The target is a six-bladed beta-propeller from Candidatus Marinimicrobia, possibly one domain of a larger protein: METDSTGKIFVLDGLNRKVKIFSPELAFLSSFGTYDRTPGSFGFPKGITVSRDGFIFVSDAAFGNIQIFTQQGALLYFFGQTGWEQGEFILPTALSFDNEDRLYVVDQYNNRIQVFQYYAQP

The starting binder is a nanobody: QVQLQESGGGLVQAGGSLRLSCAASAAVSSLNQVGWYRQAPGKERAAAAAATKDGSTAAADSVKGRFTISRDNAKNTVYLQMNSLKPEDTAVYYCAADRELRLRYDYWGQGTQVTVSS

Structure prediction before any mutation:
């Protein structure tokens, strides 16, 4: 579970292919996501984090990618595919940002952590 | 700097088709990810479809099965084929691209209006 700067709580419900959003007081606010076999939806989502500018990053093991959404569930960007080259993933799981907007991705079956520099929207 | 210019928008009846084109000032083969975005009145700008350099594609749930993004390196153009159009597809459509992986698009076109009448 992850939070944004306003204290909203973001939960990945991987079984139901949903991102669920709660108030700081734990009231349900909204959800987004659907299952599909192609990117833009969720296949096998495993990890979630929120950037400091409030965008939601979700790792997906079925697609071998990271997908980036607004809090309203609109797709903004995606990257990666299943593989072992840099920028590719096999079972991407945990995601985390550091204080310098670097995204750390646990690339579990490649036995590594990959790091990407995030550039916030101007 | 990469400049992007959309064309092919217009008015179309529900159920119809349009193909949008995006001409790039740099070779399309040199771009990393390309995408088509749309913004309806009162809504945030959101991806309709996107494609990576290696051929992976993504599409918003609302357009899956109806919209197809493609690149034509020989014509130096990115396309969005839109089929089975609905009034809800009415929006300004933007072409976007990046060249380096910054987890965002750096280059945007000026947009082309698509209007789907019922």
């Amino acid at each position: 579970m992850e939070t944004d700067s306003t204290g909203k709580i973001f939960v990945l419900d991987g079984l139901n292919r949903k991102v669920k959003i709660f108030s700081p007081e734990l009231a349900f606010l909204s959800s987004f996501g659907t299952y599909d076999r192609t990117p833009g939806s969720f296949g096998f989502p495993k990890g979630i984090t929120v950037s400091r500018d409030g965008f939601i990053f979700v790792s997906d093991a079925a697609f071998g990618n990271i997908q980036i959404f607004t809090q309203q569930g609109a797709l903004l960007y995606f990257f990666g595919q299943t593989g072992w080259e840099q920028g590719e993933f096999i079972l991407p799981t945990a995601l985390s940002f550091d204080n310098e907007d670097r995204l750390y991705v646990v690339d579990q079956y490649n036995n590594r952590i990959q790091v990407f520099q995030y550039y916030a929207q101007p | 700097q990469v400049q992007l210019q959309e064309s092919g928008g217009g008015l179309v009846q529900a159920g119809g088709s349009l193909r949008l084109s995006c001409a790039a000032s740099a070779a399309v083969s040199s771009l990393n990810q390309v995408g088509w975005y749309r913004q309806a009145p009162g809504k945030e700008r959101a991806a309709a479809a996107a494609a990576t350099k290696d051929g992976s594609t993504a599409a918003a749930d609302s357009v899956k099965g109806r919209f197809t993004i493609s690149r034509d390196n020989a014509k130096n153009t990115v396309y969005l084929q839109m089929n089975s159009l609905k009034p809800e597809d009415t929006a300004v459509y933007y072409c976007a691209a990046d060249r380096e992986l910054r987890l965002r698009y750096d280059y945007w076109g000026q947009g082309t209006q698509v209007t789907v009448s019922s």

Residues are numbered sequentially along each chain, not by an antibody scheme. The site centers on the target's strand from L76 to F79, with neighboring loops and the tail around Y119. The nanobody's framework and CDR2 meet the target's P39, L75 and F78, while CDR3 lies against its Y77, F79, F116 and Y118. All structures and outcomes here are computed predictions, judged at the interface, rather than measurements.

Round 1 makes the binder changes A58S, L101K and R102K. A58 rests on the target's P39 and F78, L101 on its Y77, F79 and F116, and R102 pairs backbones with its Y119. The variant comes out far behind the start in the prediction. S58 keeps its neighbors, but K101 finds no steady partner, and the backbone bonds to Y119, L75 and P39 disappear. A charged lysine probably suits the aromatic patch poorly, though no change is tested alone.

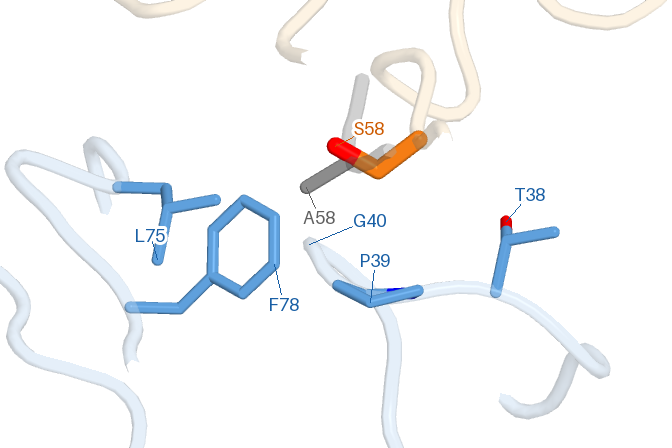
A58S near the target's P39 and F78, with the old side chain gray, the new one orange and target residues blue. Here and below, any dashes link polar atoms that lie close in one sampled model; the text follows the consensus of the predictions, so the two can differ.

Round 2 tries S56K and L103E. In the binder, S56 touches the target's F78 and hydrogen-bonds to its Q81, while L103 lies against its F79 and Y118. The pair is computed to be strongly unfavorable, with no reliable docked arrangement. Burying a carboxylate among aromatic rings is costly and may be the cause.

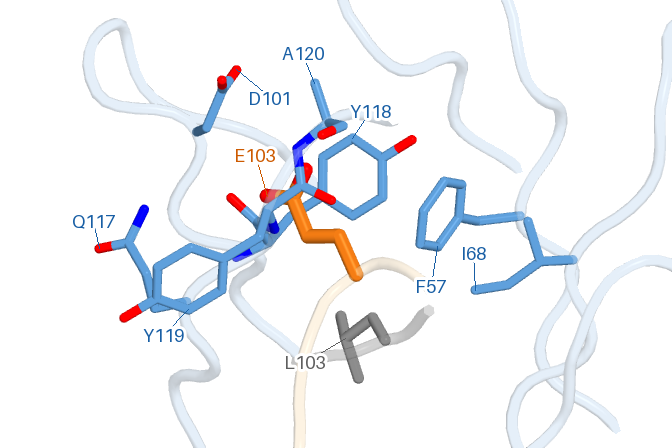
L103E laid onto the earlier design's pose, near the target's F57, I68 and Y118.

Round 3 combines S56D and A58L in CDR2 with Y105V in CDR3, where the tyrosine leans on the target's Y77. This variant comes out ahead in the prediction and becomes the best design so far, carrying all three changes forward. D56 touches only Q81, L58 adds the target's G40 and L75, and V105 still meets Y77. The binder's L103 now also reaches the target's F116 and L103. Better hydrophobic packing may explain the gain, but this round cannot assign the credit.

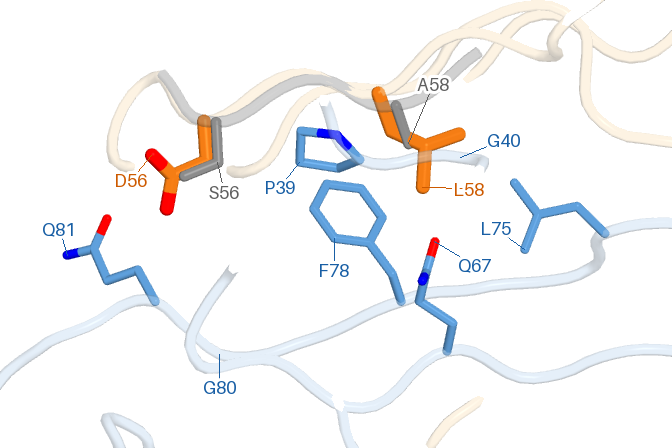
A58L and S56D near the target's P39, L75, F78 and Q81.

Round 4 introduces A50Y, at an alanine facing the target's F78, and L58S, at the leucine spanning its P39, G40, L75 and F78. The prediction puts it far behind the best design so far. Y50 reaches Y77 and bonds to the L76 backbone, but S58 retains only P39. The binder's Q33 loses its packing on Y77 and F78, and its N32 loses a hydrogen bond to Y77, suggesting that the new ring crowds CDR1.

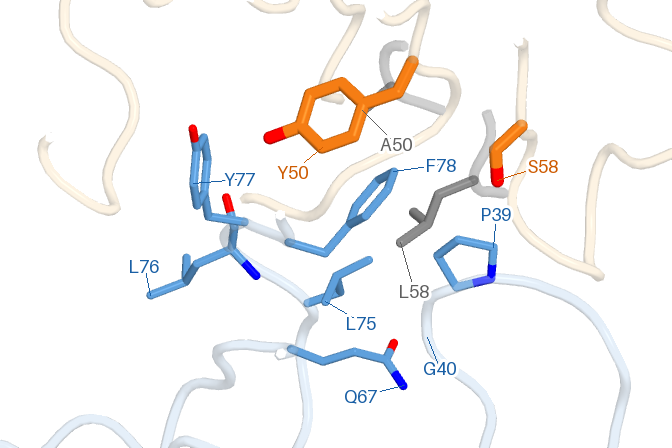
L58S and A50Y near the target's P39, L76, Y77 and F78.

In round 5 the changes are Q33R and D54P. Q33 lies against the target's Y77 and F78 and bonds to the F78 backbone, whereas D54 only grazes its Q81. The computed effect is strongly unfavorable. P54 touches Q81, and R33 keeps the packing but not the hydrogen bond. The binder's R102 also loses its backbone pairing with Y119. Glutamine's amide may fit the strand edge in a way arginine cannot.

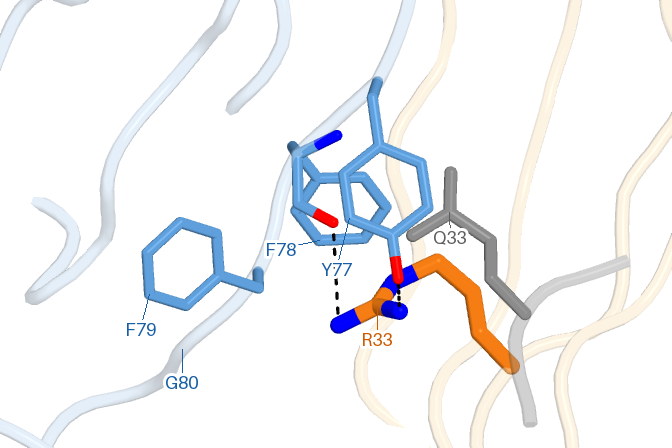
Q33R beside the target's Y77, F78 and F79.

Round 6 brings A50F, A51I and R102F. A50 sits on the target's F78, A51 scarcely reaches it, and R102 pairs with its Y119. The design falls far behind in the prediction. F50 meets Y77 and F78, I51 has no lasting contact, and F102 touches Y119 without the backbone bond. As with tyrosine at 50, the binder's N32 lets go of Y77, so this position may lack room for a ring.

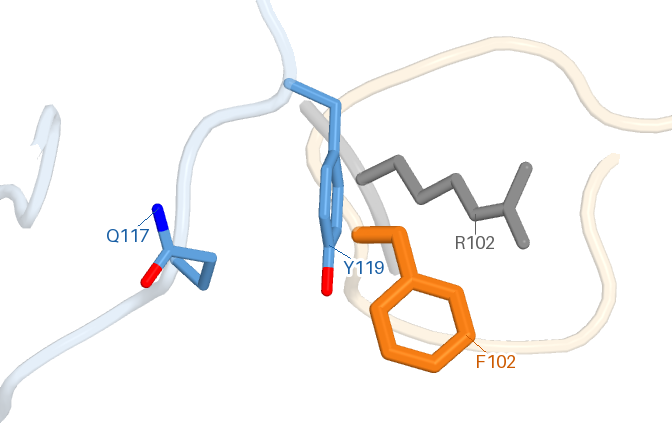
R102F near the target's Q117 and Y119.

Round 7 applies D56S and L58A, restoring the starting residues where aspartate touches the target's Q81 and leucine covers its P39, G40, L75 and F78. The result is computed to be favorable and becomes the best design so far. S56 returns to F78, and A58 touches just P39 and F78. Only Y105V now differs from the start, which isolates its benefit. The two CDR2 changes of round 3 were together a drag, despite leucine's wider reach.

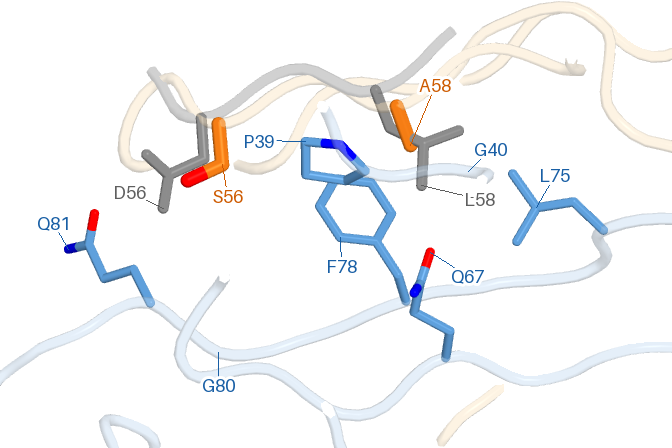
L58A and D56S near the target's P39, L75, F78 and Q81.

Round 8 tests A58P, L101I and R104W. A58 contacts the target's P39 and F78, L101 its aromatic patch, and R104 its Q121 and Y119 backbone. The variant lands far behind in the prediction, without a dependable binding position. Proline could distort the binder's strand, or the branched and bulky residues could disturb CDR3.

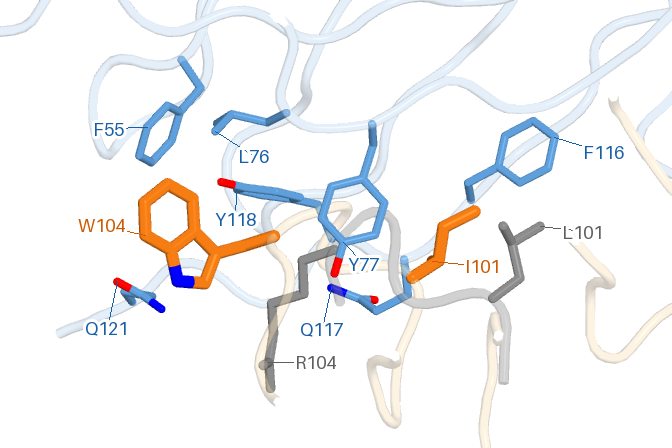
R104W and L101I near the target's Y77, F116, Y118 and Q121.

Round 9 makes D54N, L101M and L103Y. D54 touches the target's Q81 near the like-charged E88, while both leucines contact its F79 and F116. The prediction is about level, and the best design so far is retained. N54 removes the charge clash and bonds to Q81. M101 withdraws from the aromatic patch, while Y103 spreads over Y77, F79, F116, Q117 and Y118. The tyrosine may make up for what methionine gives up.

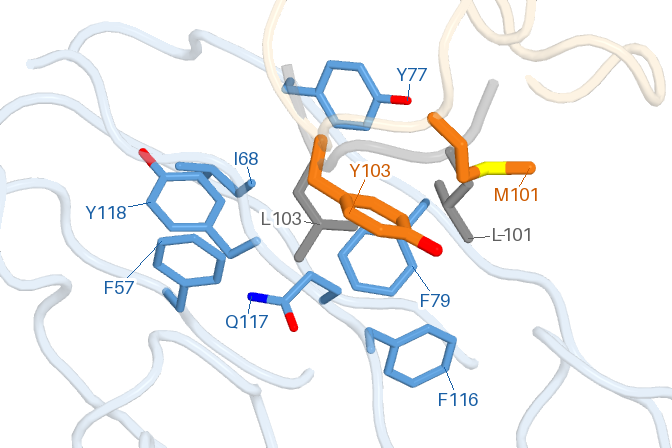
L103Y and L101M near the target's Y77, F79, F116 and Y118.

Round 10 pairs S56K, at the serine on the target's F78, with R104F, at the arginine bonded to its Y119 backbone. Together they are computed to be highly unfavorable. K56 shifts to Q81, and F104 lies on Y119 and Q121 without that bond. The binder's R102 loses its backbone pairing and its L103 loses F116, suggesting that CDR3 has slipped.

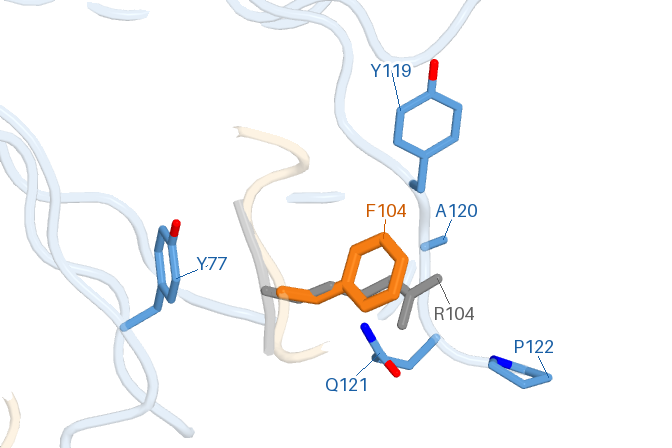
R104F near the target's Y119, A120 and Q121.

Round 11 changes consecutive residues with R102N, L103W and R104L. The arginines bond to the target's Y119 backbone, and the leucine between them nestles against its F79, L103, F116 and Y118. The variant comes out far behind, and no trustworthy complex is predicted. Tryptophan may be too large, or replacing both arginines may unsettle the loop.

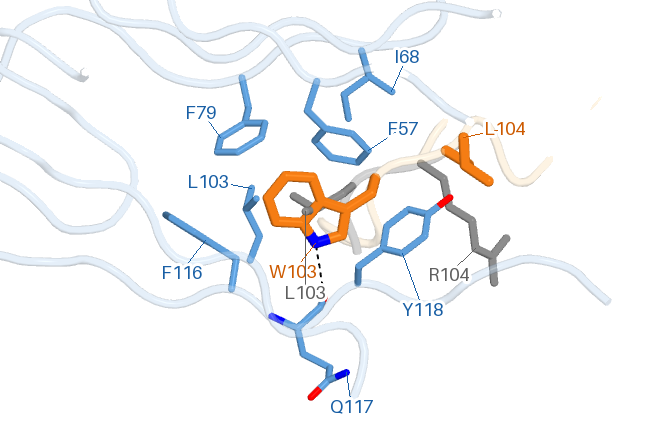
L103W and R104L near the target's F79, F116 and Y118.

Round 12 tries N32A, S56D and L103G. N32 hydrogen-bonds to the target's Y77, S56 touches its F78, and the leucine fills the hollow by its F79 and Y118. The combination is computed to be very unfavorable, and its placement is uncertain. D56 was compatible with docking in round 3, so the emptied hollow or missing amide is the likelier cause.

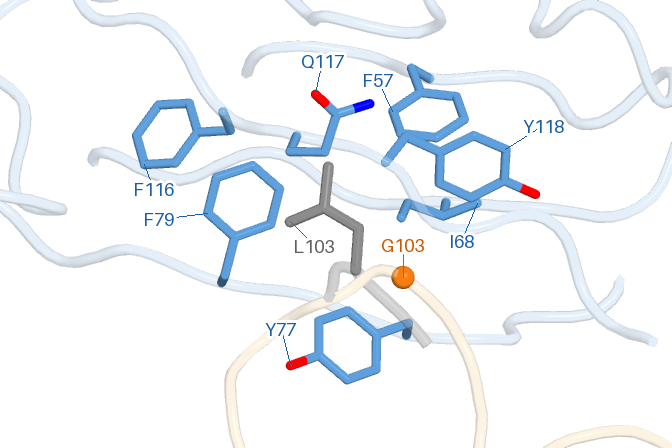
L103G laid onto the earlier design's pose, near the target's F79, F116 and Y118.

Round 13 makes A59V and R104Y. A59 pairs backbones with the target's P39, and R104 contacts its Y119 and Q121. This design comes out behind in the prediction. V59 preserves the pairing, and Y104 gains a hydrogen bond to Q121. Yet the bonds from binder positions 102 and 104 to the Y119 backbone vanish, and the binder's L103 leaves F116. The echo of round 10 suggests that a ring at 104 displaces the loop.

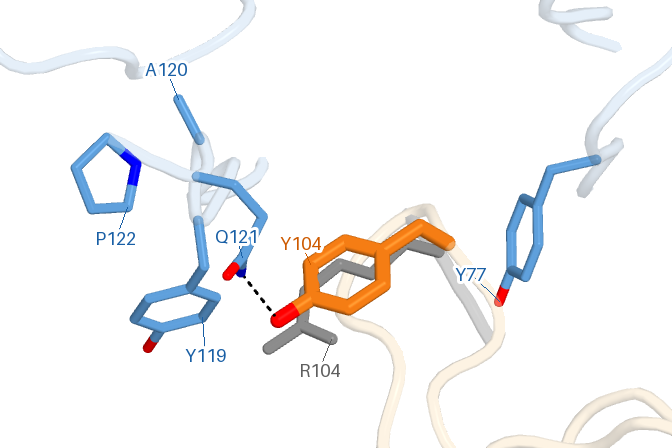
R104Y near the target's Y119, A120 and Q121.

Round 14 combines T52S, A59V and L103I, at residues touching the target's F78, its P39 and the hollow by its F79, respectively. The set is computed to be unfavorable. S52 and V59 keep their contacts, while I103 exchanges the target's L103 and F116 for its F57 and I68. Side-chain shape may matter here, although A59V, shared with round 13, could also contribute.

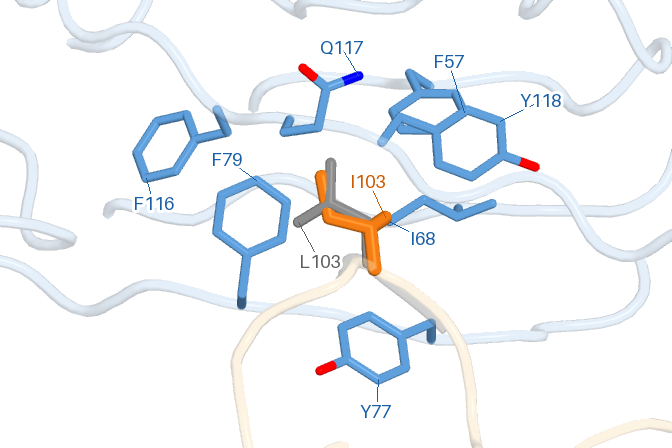
L103I near the target's F57, I68, F79 and F116.

Round 15 introduces Q33G and R104F, replacing residues bonded to the backbones of the target's F78 and Y119. It trails far behind in the prediction, with no convincing docked structure. F104 still allowed docking in round 10, so losing glutamine's hold on the central strand probably adds to the damage.

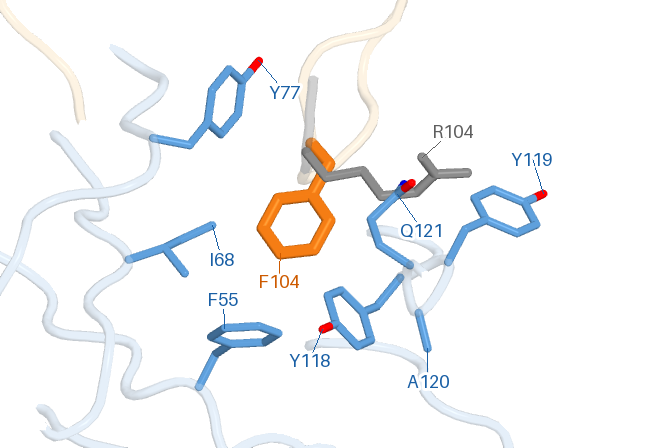
R104F near the target's Y118, Y119 and Q121.

Round 16 makes L101V, L103T and V105Q. The leucines cover the target's F79 and F116, and the valine touches its Y77. The changes are computed to be strongly unfavorable, leaving the binder's position unresolved. Shorter or more polar side chains presumably cover this aromatic surface poorly.

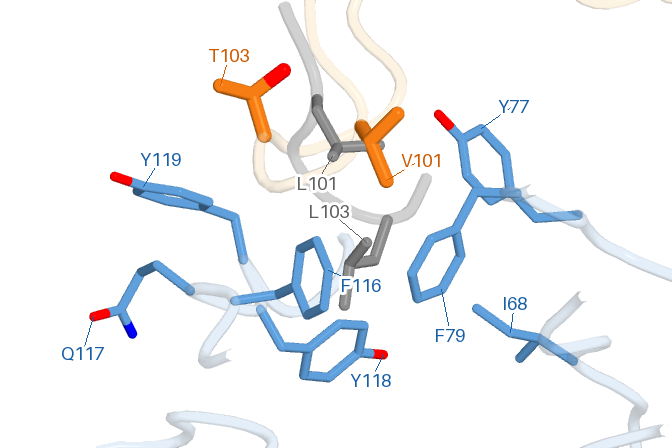
L103T and L101V laid onto the earlier design's pose, near the target's Y77, F79 and F116.

The best design overall is that of round 7: QVQLQESGGGLVQAGGSLRLSCAASAAVSSLNQVGWYRQAPGKERAAAAAATKDGSTAAADSVKGRFTISRDNAKNTVYLQMNSLKPEDTAVYYCAADRELRLRVDYWGQGTQVTVSS

It differs from the start only by Y105V, yet comes out far ahead in the prediction, with a confidently modelled interface. Valine keeps the contact with the target's Y77 and may let CDR3 settle closer, since the binder's L103 reaches more of its hollow.

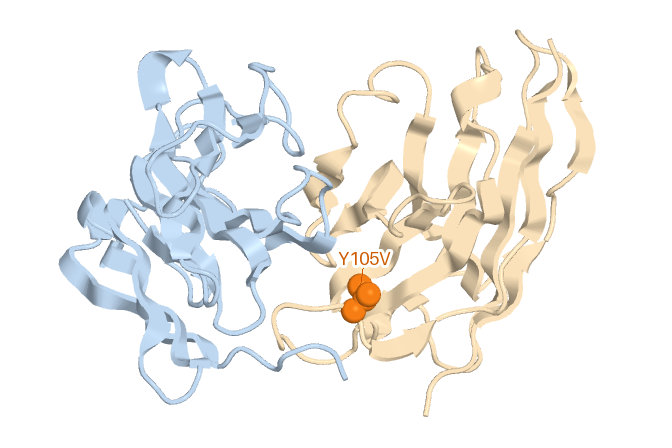
The final complex, with the target pale blue, the binder pale orange and the side chain that differs from the start as orange spheres.

Against this target, the predictions favor a hydrophobic CDR3 face, with leucines at binder positions 101 and 103 and a compact valine at 105 covering the target's Y77, F79, F116 and Y118. Tyrosine at 103 appears tolerable in at least one combination. They favor keeping the binder's R102 and R104 along the Y119 backbone, its N32 and Q33 bonded to Y77 and F78, and small residues at 50, 56 and 58 around F78. The binder's Y37, E44, A47, D61 and K64 supply framework contacts that were never varied.

Most evidence comes from combined changes, but it argues against charged or shortened side chains at 101 and 103, rings at 50 and 104, and new contacts gained at the expense of backbone hydrogen bonds.